Mutating an antibody Fv against a STAS domain-containing protein

Target, a STAS domain-containing protein: MSLIFKGNVAHLVDQVTVEDAETLLEWLTQQPVGKVNLKKLEHLHAANLQVLMATCPKVTAWPANPDTRAWLDAALQQS

Starting Fv, with VH and VL each numbered sequentially: VH: EVQLVESGGGLVQPGGSLRLSCAASGLTISDYTMRWVRQAPGKGLEWVSLINIHGNTHYADSVKGRFIISRHNSKNILYLQMNSLRAEDTAVYFCARGSRHLSLDVWGQGTAVTVSA VL: DIQLTQSPSFLSASVGDRVTITCRASQGILSVLAWYQQKPGRAPKLLIYAASRLQSGVPSRFSGSGSGTVFTLTISSLQPEDFATYYCQQMLSYSATFGQGTKLEIK

Folding the sequences together gives this model.
């Protein structure tokens, strides 16, 4: 269960893979203000990173995993 | 009613500079990714530059280091500073709004730039 | 950069015809593809976004389909006002490349 949609927030959980990218894109582009919660995220395929960079959602929580947090913080600050 | 209006185009010699402006009404430009797109006479559309909601900028390789996109949020104006102009920069320059659906849903009418000796 | 190749580059058709324009991406772009119509001396006008979604105010005779690398724009019954140049565009990457255009002319 890699994507969980609650209200106007997408929760990216555990392993978010290439197969998830179209679903994440479709959901984020339908929201007036797209929000993502990354607290439980362990792995994010590059296709989903492209989706996050293209849609520029608000991040409501950063990954609890420190290695994942460091990588995403660096990658998303360059966008 | 949402509108984008470009200005600042004209005739300039190679090596010269121009600053294009894009005045927005009915939208707040800092809420959107804003883009410049150009079209040389008789040619297709070519992306030039963007500034996103975080203020980060990106450029086409053909203009990187010569063009600077910026915005003035309180005036609601997007700018394109064009330096070291070349003949191949001759084009109509459009500003456009990046929609949340990842498309360019609002365009200005364009402003013409001619770079000729 | 992601390259977009449109086919055909030039199309001659009659009012009432069904026409199809194809856009091929050099790599996968999910459904992040838009179609624009441009008439001479005018700004482009958005027709289709997200590969298949019709922009508000665009006639329903326009439709889009596809995902990944191959996309189509279809006009089901060509009207006189549809003679224009059509462009596809991807916006998955920052280099929001356009196809080279398809000029649609009256036969």
């Amino acid at each position: 269960m890699s994507l969980i949609f609650k209200g106007n927030v997408a929760h990216l959980v555990d392993q978010v893979t290439v197969e998830d990218a179209e679903t994440l894109l479709e959901w984020l582009t339908q929201q007036p203000v797209g929000k993502v919660n990354l607290k439980k995220l362990e792995h994010l395929h590059a296709a989903n990173l492209q989706v996050l960079m293209a849609t520029c959602p608000k991040v409501t929580a950063w990954p609890a995993n420190p290695d994942t947090r460091a990588w995403l913080d660096a990658a998303l600050q360059q966008s | 009613e949402v509108q984008l209006v470009e200005s600042g185009g004209g005739l300039v010699q190679p090596g010269g500079s121009l600053r294009l402006s894009c005045a927005a009404s009915g939208l707040t430009i800092s809420d959107y990714t804003m883009r410049w797109v150009r079209q040389a006479p008789g040619k297709g559309l070519e992306w030039v530059s963007l500034i996103n909601i975080h203020g980060n900028t990106h450029y086409a390789d053909s203009v990187k280091g010569r063009f600077i996109i910026s915005r003035h949020n309180s005036k609601n104006i997007l700018y394109l500073q064009m330096n070291s102009l070349r003949a191949e920069d001759t084009a109509v320059y459009f500003c456009a709004r990046g929609s949340r659906h990842l498309s360019l849903d609002v365009w200005g009418q364009g402003t013409a730039v001619t770079v000729s000796a | 950069d992601i390259q977009l190749t449109q086919s055909p580059s030039f199309l001659s058709a009659s009012v009432g015809d069904r026409v199809t324009i194809t856009c091929r991406a050099s790599q996968g772009i999910l459904s992040v593809l838009a179609w624009y119509q441009q008439k001479p001396g005018r700004a482009p006008k958005l027709l289709i976004y997200a590969a298949s979604r019709l922009q508000s105010g665009v006639p329903s005779r326009f439709s889009g389909s596809g995902s990944g690398t191959v996309f189509t724009l279809t006009i089901s019954s060509l009207q006189p006002e549809d003679f224009a140049t059509y462009y596809c565009q991807q916006m998955l990457s920052y280099s929001a490349t356009f196809g080279q255009g398809t000029k649609l002319e009256i036969k």

All structures and effects described here came from computer models, and none was checked by experiment.

The first mutant carried VL L92->N in CDR-L3, where leucine rested against target Q50. Predicted affinity was far lower, and no reliable binding mode emerged. The smaller, polar asparagine probably could not replace leucine's nonpolar contact.

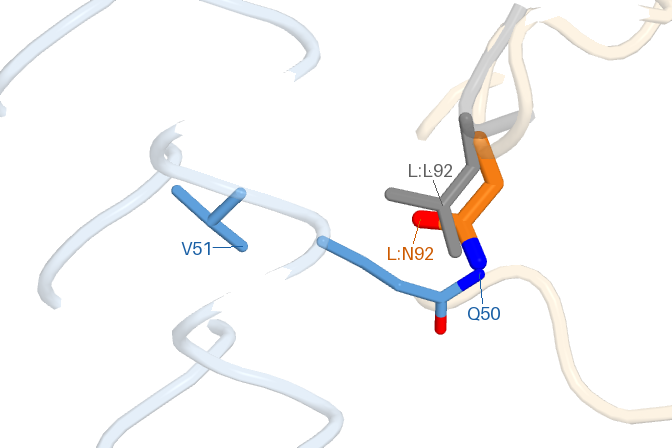
VL L92->N overlaid on the earlier pose near target Q50 and V51, with the old side chain gray, the new one orange and target residues blue. Each close-up shows one of several predicted models, with close polar atoms joined by dashes; the text counts only contacts that most of the models share.

VL Y94->G removed a CDR-L3 ring that lay against target M53. Predicted affinity was essentially unchanged. Glycine made no lasting contact, suggesting that the ring added little in this setting, or that backbone flexibility offset its loss. The starting Fv remained the working design.

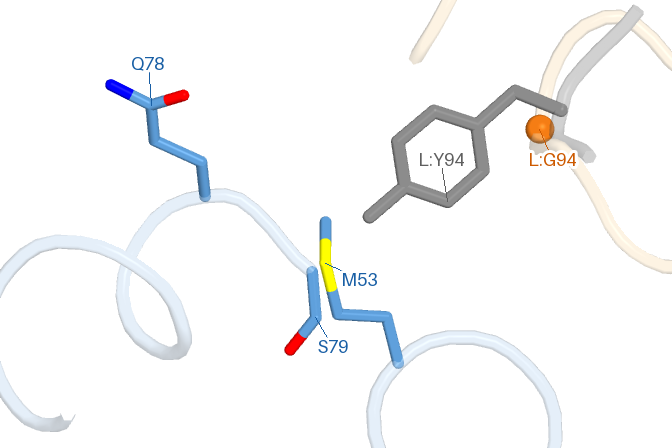
VL Y94->G near target M53, Q78 and S79.

VL L30->F, L92->P and Y94->L together replaced residues contacting target A21, E22 and L25 (VL L30), Q50 (VL L92) and M53 (VL Y94). The combination was predicted to destabilize the complex severely, and the Fv could not be placed with confidence. Proline may have distorted CDR-L3, but no single mutation could be blamed.

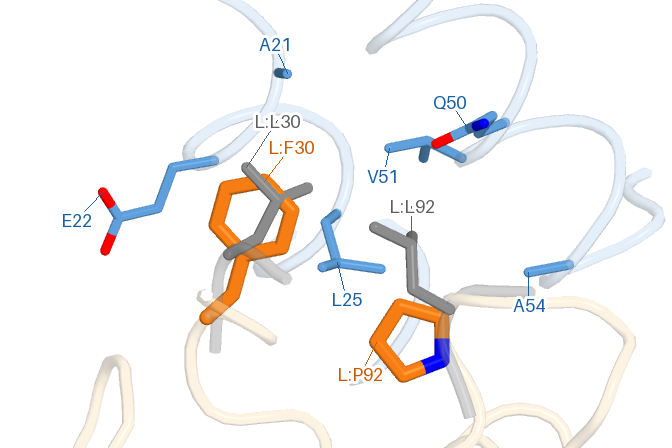
VL L30->F and L92->P near target A21, E22, L25, Q50 and V51.

VL L30->F was then tried alone, at the CDR-L1 position facing helical target residues A21, E22 and L25. It was predicted to leave binding about the same and was not kept. Phenylalanine covered the same residues, so this patch seemed to accept either hydrophobic side chain.

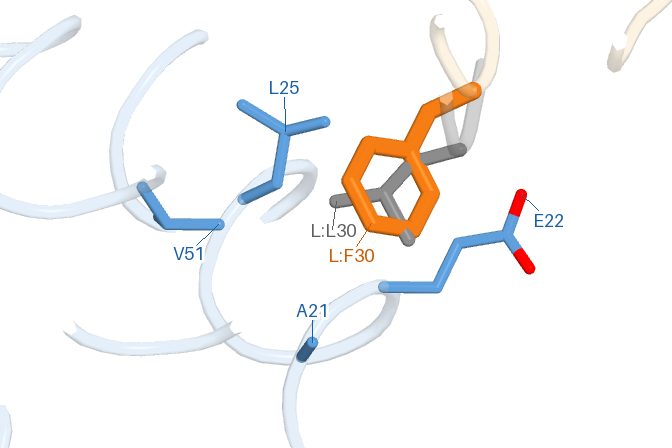
VL L30->F near target A21, E22 and L25.

VL S93->G changed a CDR-L3 serine with no steady target contact. This mutant was expected to be a stronger binder and became the working design. Glycine formed a backbone-to-backbone hydrogen bond with target Q50, although VH N56 lost its contacts with target S79. Lacking a side chain, glycine probably let the loop approach the target helix more closely.

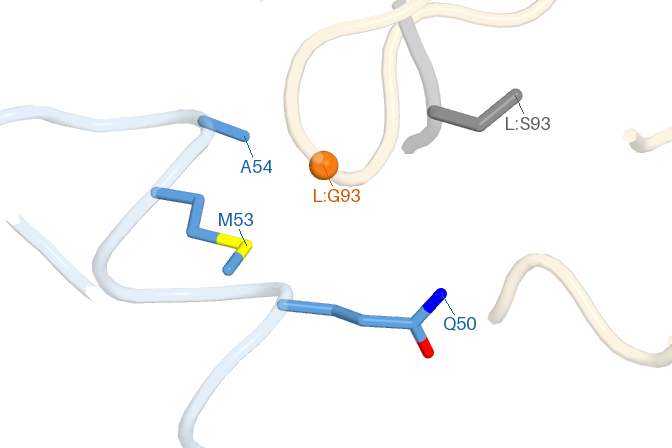
VL S93->G near target Q50, M53 and A54.

VL G93->Q put a long polar side chain on the residue whose backbone bonded to target Q50. The mutation was predicted to impair binding. Glutamine only grazed Q50, and neighboring VL L92 and Y94 lost contact with target V51 and M53, respectively. New hydrogen bonds from VH N52 and N56 to the target S79 backbone apparently did not compensate.

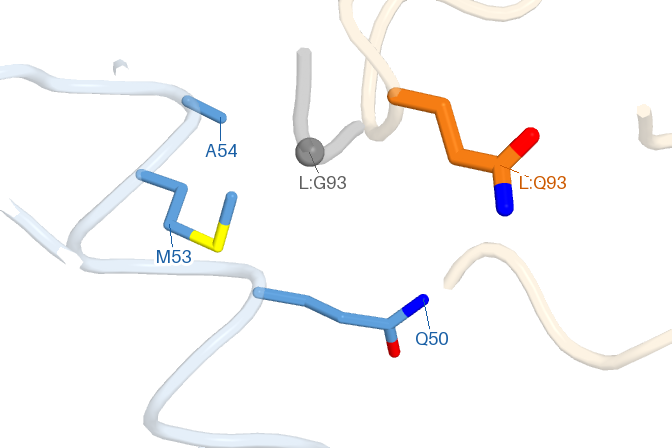
VL G93->Q near target Q50, M53 and A54.

VL G93->T tested a shorter, branched replacement for the glycine bonded to target Q50. Predicted affinity was lower. The same CDR-L3 contacts disappeared, while VH N56 and R100 gained backbone hydrogen bonds to target Q77 and P32. With serine, glutamine and threonine all behind glycine, a side chain here appeared to disturb the loop's fit.

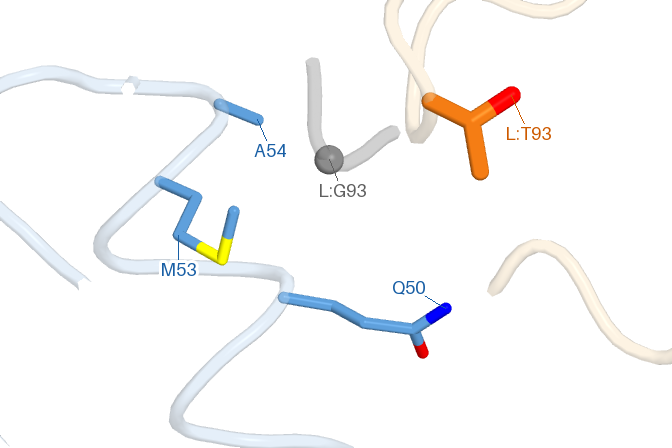
VL G93->T near target Q50, M53 and A54.

The next mutant combined VH H58->S in CDR-H2 with VL I29->V and S31->T in CDR-L1. The histidine lay against target S79, the isoleucine had no regular contact, and the serine brushed target E22. The set was predicted to stabilize the complex, and all three entered the working design. VH S58 and VL V29 made no steady contacts, and VL T31 only skimmed E22 and L25. These contacts did not explain the gain or single out its source.

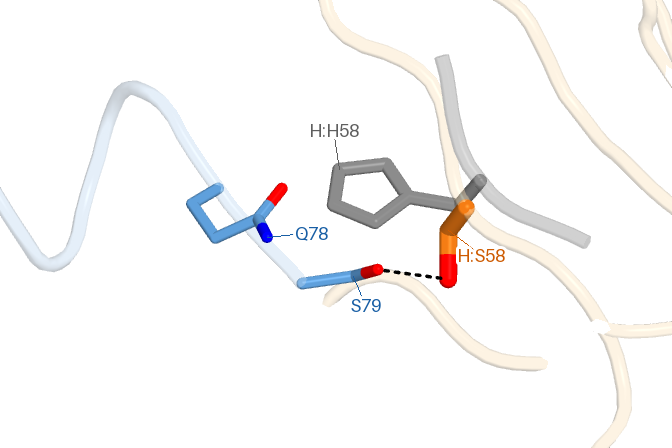
VH H58->S near target Q78 and S79.

VH N56->E altered a CDR-H2 asparagine that now hydrogen-bonded to the backbone of target L76 and leaned on Q77. The result was expected to be a weaker binder. Glutamate held neither contact, plausibly because it is longer and, unlike asparagine, cannot donate a side-chain hydrogen bond to a backbone carbonyl.

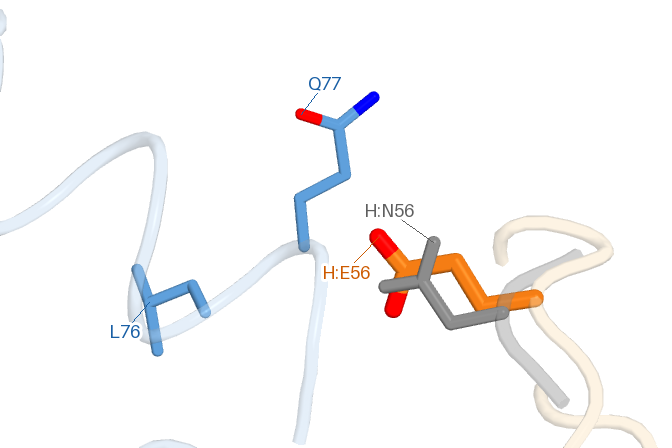
VH N56->E near target L76 and Q77.

VH N52->L replaced the CDR-H2 asparagine resting on target C56, a loop residue. Predicted affinity fell. Leucine still reached C56, but VH I53 no longer did, and VH N56 lost its bond to target L76. The polar asparagine may have helped hold its neighbors in position.

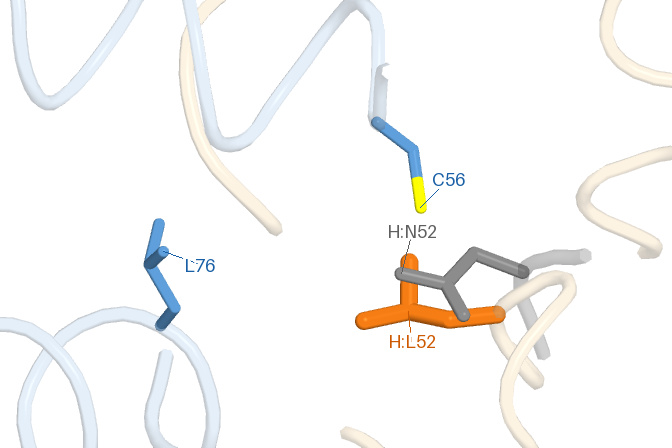
VH N52->L near target C56 and L76.

Next door, VH I53->P changed another residue in contact with target C56. Predicted affinity hardly moved, and isoleucine was retained. Proline preserved the contact, though VH H54 lost a hydrogen bond to the C56 backbone. A compact nonpolar surface seemed sufficient here.

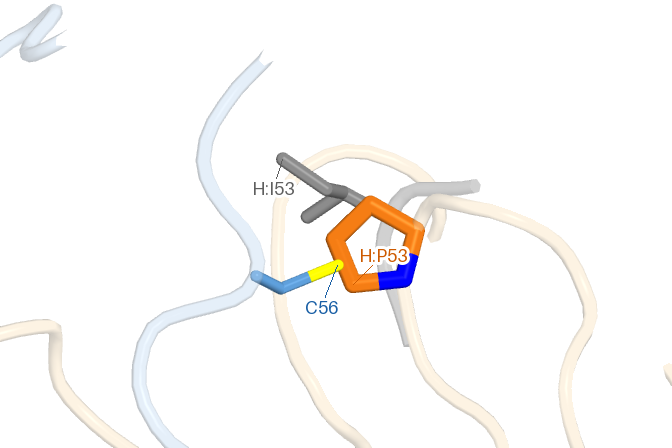
VH I53->P near target C56.

VL Y94->K replaced a tyrosine that by this stage contacted target M53 and Q78 and hydrogen-bonded to the L76 backbone. The mutation was predicted to destabilize the complex. Lysine kept only the M53 contact, and the bonds from VL G93 to target Q50 and VH N56 to target L76 vanished. Although dispensable in the starting Fv, tyrosine seemed to matter more with its wider set of contacts.

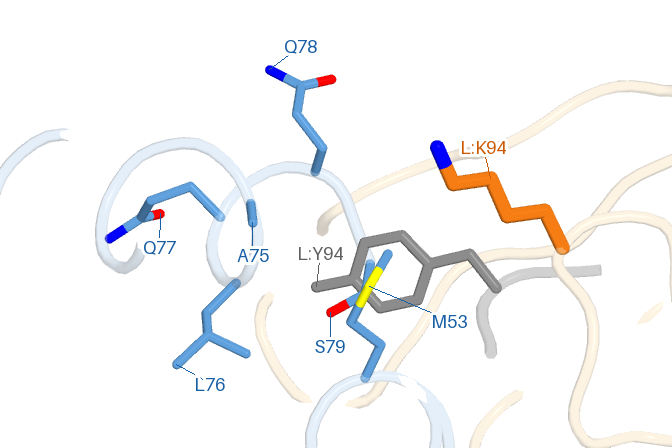
VL Y94->K near target M53 and A75 to S79.

VL Y94->L put a branched hydrophobic residue in place of the same tyrosine spanning target M53, L76 and Q78. This mutant was expected to be a much weaker binder. Leucine touched only M53, and the same two neighboring bonds were lost, with VH N56 shifting to target S79. Hydrophobicity alone apparently could not replace tyrosine's reach and hydroxyl, though the contacts left unclear why leucine fared worse than lysine.

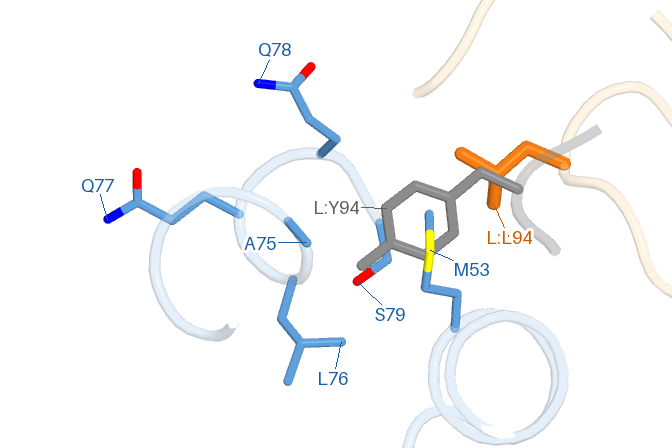
VL Y94->L near target M53 and A75 to S79.

VH R100->K exchanged a CDR-H3 arginine that hydrogen-bonded to the backbone of target T29. The swap was predicted to be roughly neutral for binding and was not adopted. Lysine made glancing contacts with target L28, T29, Q31, P32 and G34, and VH N56 lost its bond to target L76. Neither lost bond seemed essential on its own.

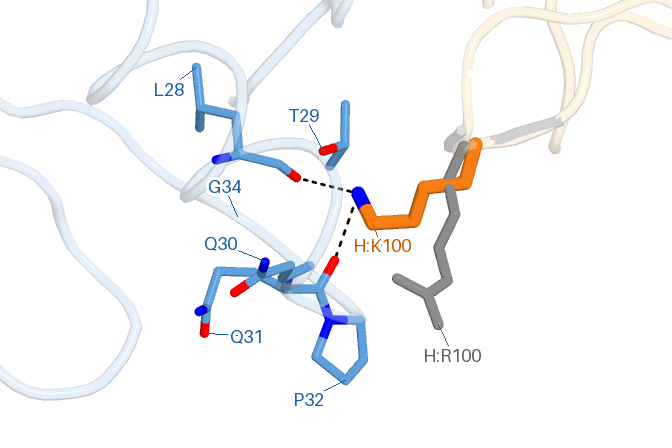
VH R100->K near target L28 to P32 and G34.

VL L30->V, M91->K and Y94->Q were introduced together. The leucine contacted target A21 and L25, the methionine grazed A54, and the tyrosine engaged M53, L76 and Q78. Predicted affinity dropped sharply, with no dependable model of the complex. Lost nonpolar surface or a charge near A54 could have contributed, but the effects could not be separated.

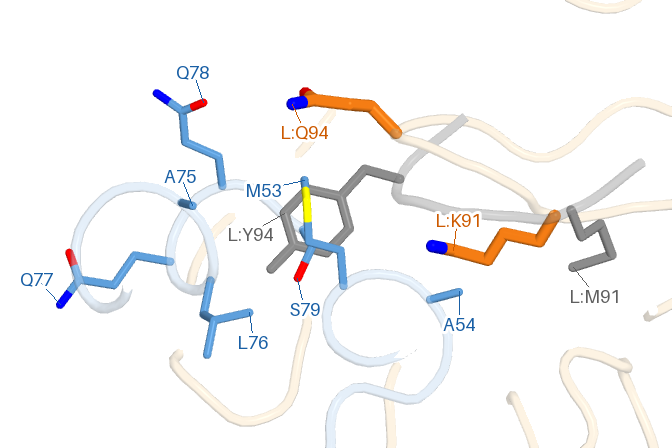
VL Y94->Q and M91->K near target M53, A54 and A75 to S79.

VL A96->G removed a methyl group from a CDR-L3 residue with no persistent target contact. It was predicted to improve binding and joined the working design. Glycine made no steady contact either, so any benefit was presumably indirect, perhaps through easier bending of the loop.

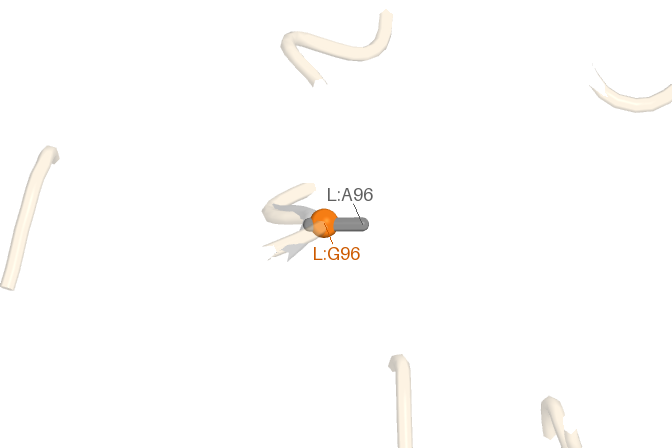
VL A96->G, with no target residue close enough to be drawn.

Another mutant combined VH R100->K with VL L30->W and L92->M. The arginine lightly touched target T29, Q31 and P32, VL L30 covered A21, E22 and L25, and VL L92 met Q50 and V51. The set was predicted to impair binding greatly. Lysine lay against P32 and bonded to its backbone, tryptophan extended to A47 and V51, and methionine kept only Q50. Because the lysine had been neutral earlier, the VL mutations were likelier causes, perhaps through tryptophan crowding position 92 away from V51.

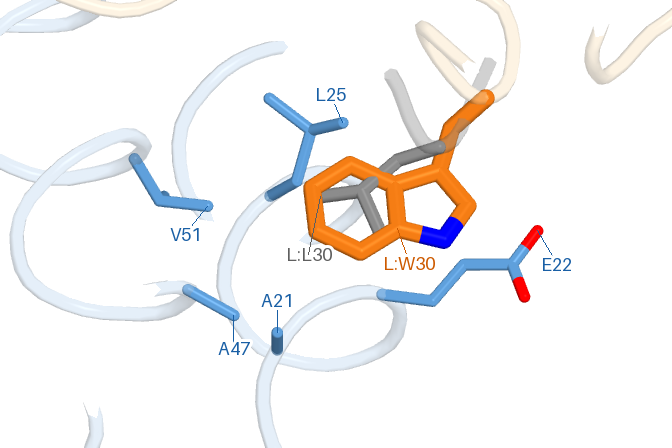
VL L30->W near target A21, E22, L25, A47 and V51.

VL L30->E, T31->Q and G93->H changed the leucine on target A21, E22 and L25, the threonine brushing E22 and L25, and the glycine bonded to Q50. Predicted affinity was far lower, and the binding arrangement was uncertain. Glutamate may have been repelled by E22, and histidine may have disturbed CDR-L3, but neither was tested alone.

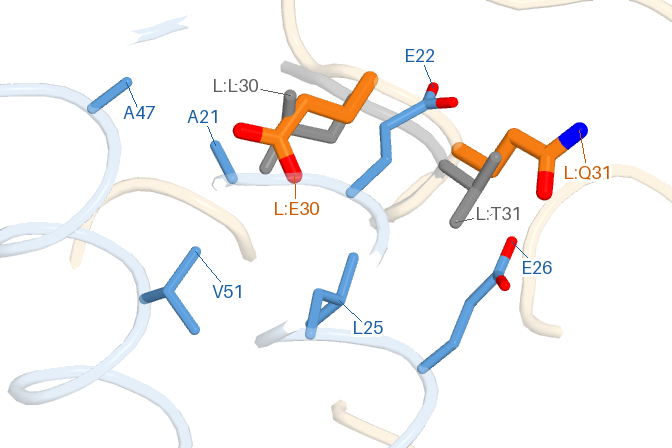
VL L30->E and T31->Q overlaid on the earlier pose near target A21, E22, L25, E26, A47 and V51.

The best design carried VH H58->S and VL I29->V, S31->T, S93->G and A96->G. Its interface was modelled with confidence, and it was expected to be a much stronger binder than the starting Fv.

Final Fv: VH: EVQLVESGGGLVQPGGSLRLSCAASGLTISDYTMRWVRQAPGKGLEWVSLINIHGNTSYADSVKGRFIISRHNSKNILYLQMNSLRAEDTAVYFCARGSRHLSLDVWGQGTAVTVSA VL: DIQLTQSPSFLSASVGDRVTITCRASQGVLTVLAWYQQKPGRAPKLLIYAASRLQSGVPSRFSGSGSGTVFTLTISSLQPEDFATYYCQQMLGYSGTFGQGTKLEIK

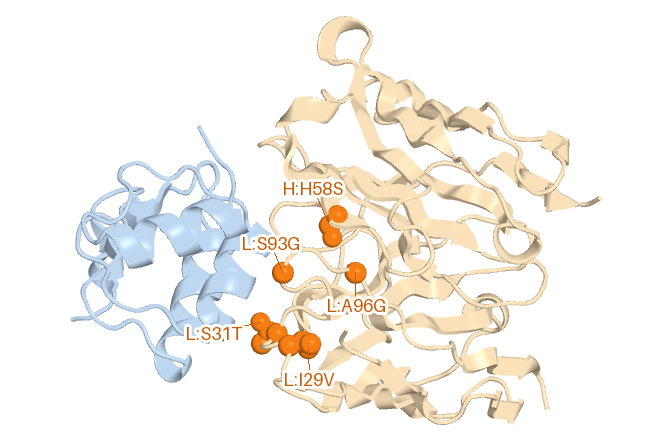
The final complex, with the target pale blue, the Fv pale orange and side chains that differ from the start as orange spheres.

Against this target, the predictions favored nonpolar cover for the helices: leucine or phenylalanine at VL 30 over A21, E22 and L25, valine at VL 32 on L25, and leucine at VL 92 on Q50 and V51. They favored glycine at VL 93 for the backbone bond to Q50, glycine at VL 96, and tyrosine at VL 94, which finally touched M53 and bonded to the A75 backbone.

In VH, they favored asparagine at 52 and isoleucine or proline at 53 against target C56, and asparagine at 56 for the L76 and Q77 backbone. VH H54 bonded to target C56, P57 and Q78, VH H101 bonded to T29, and VH L102 covered T29, A54 and T55, but these three positions, like VL 32, were never varied.

The predictions argued against side chains at VL 93, asparagine at VL 92, lysine or leucine at VL 94, leucine at VH 52 and glutamate at VH 56. Every mutant that changed several of the VL positions 30, 92, 93 and 94 at once had much lower predicted affinity.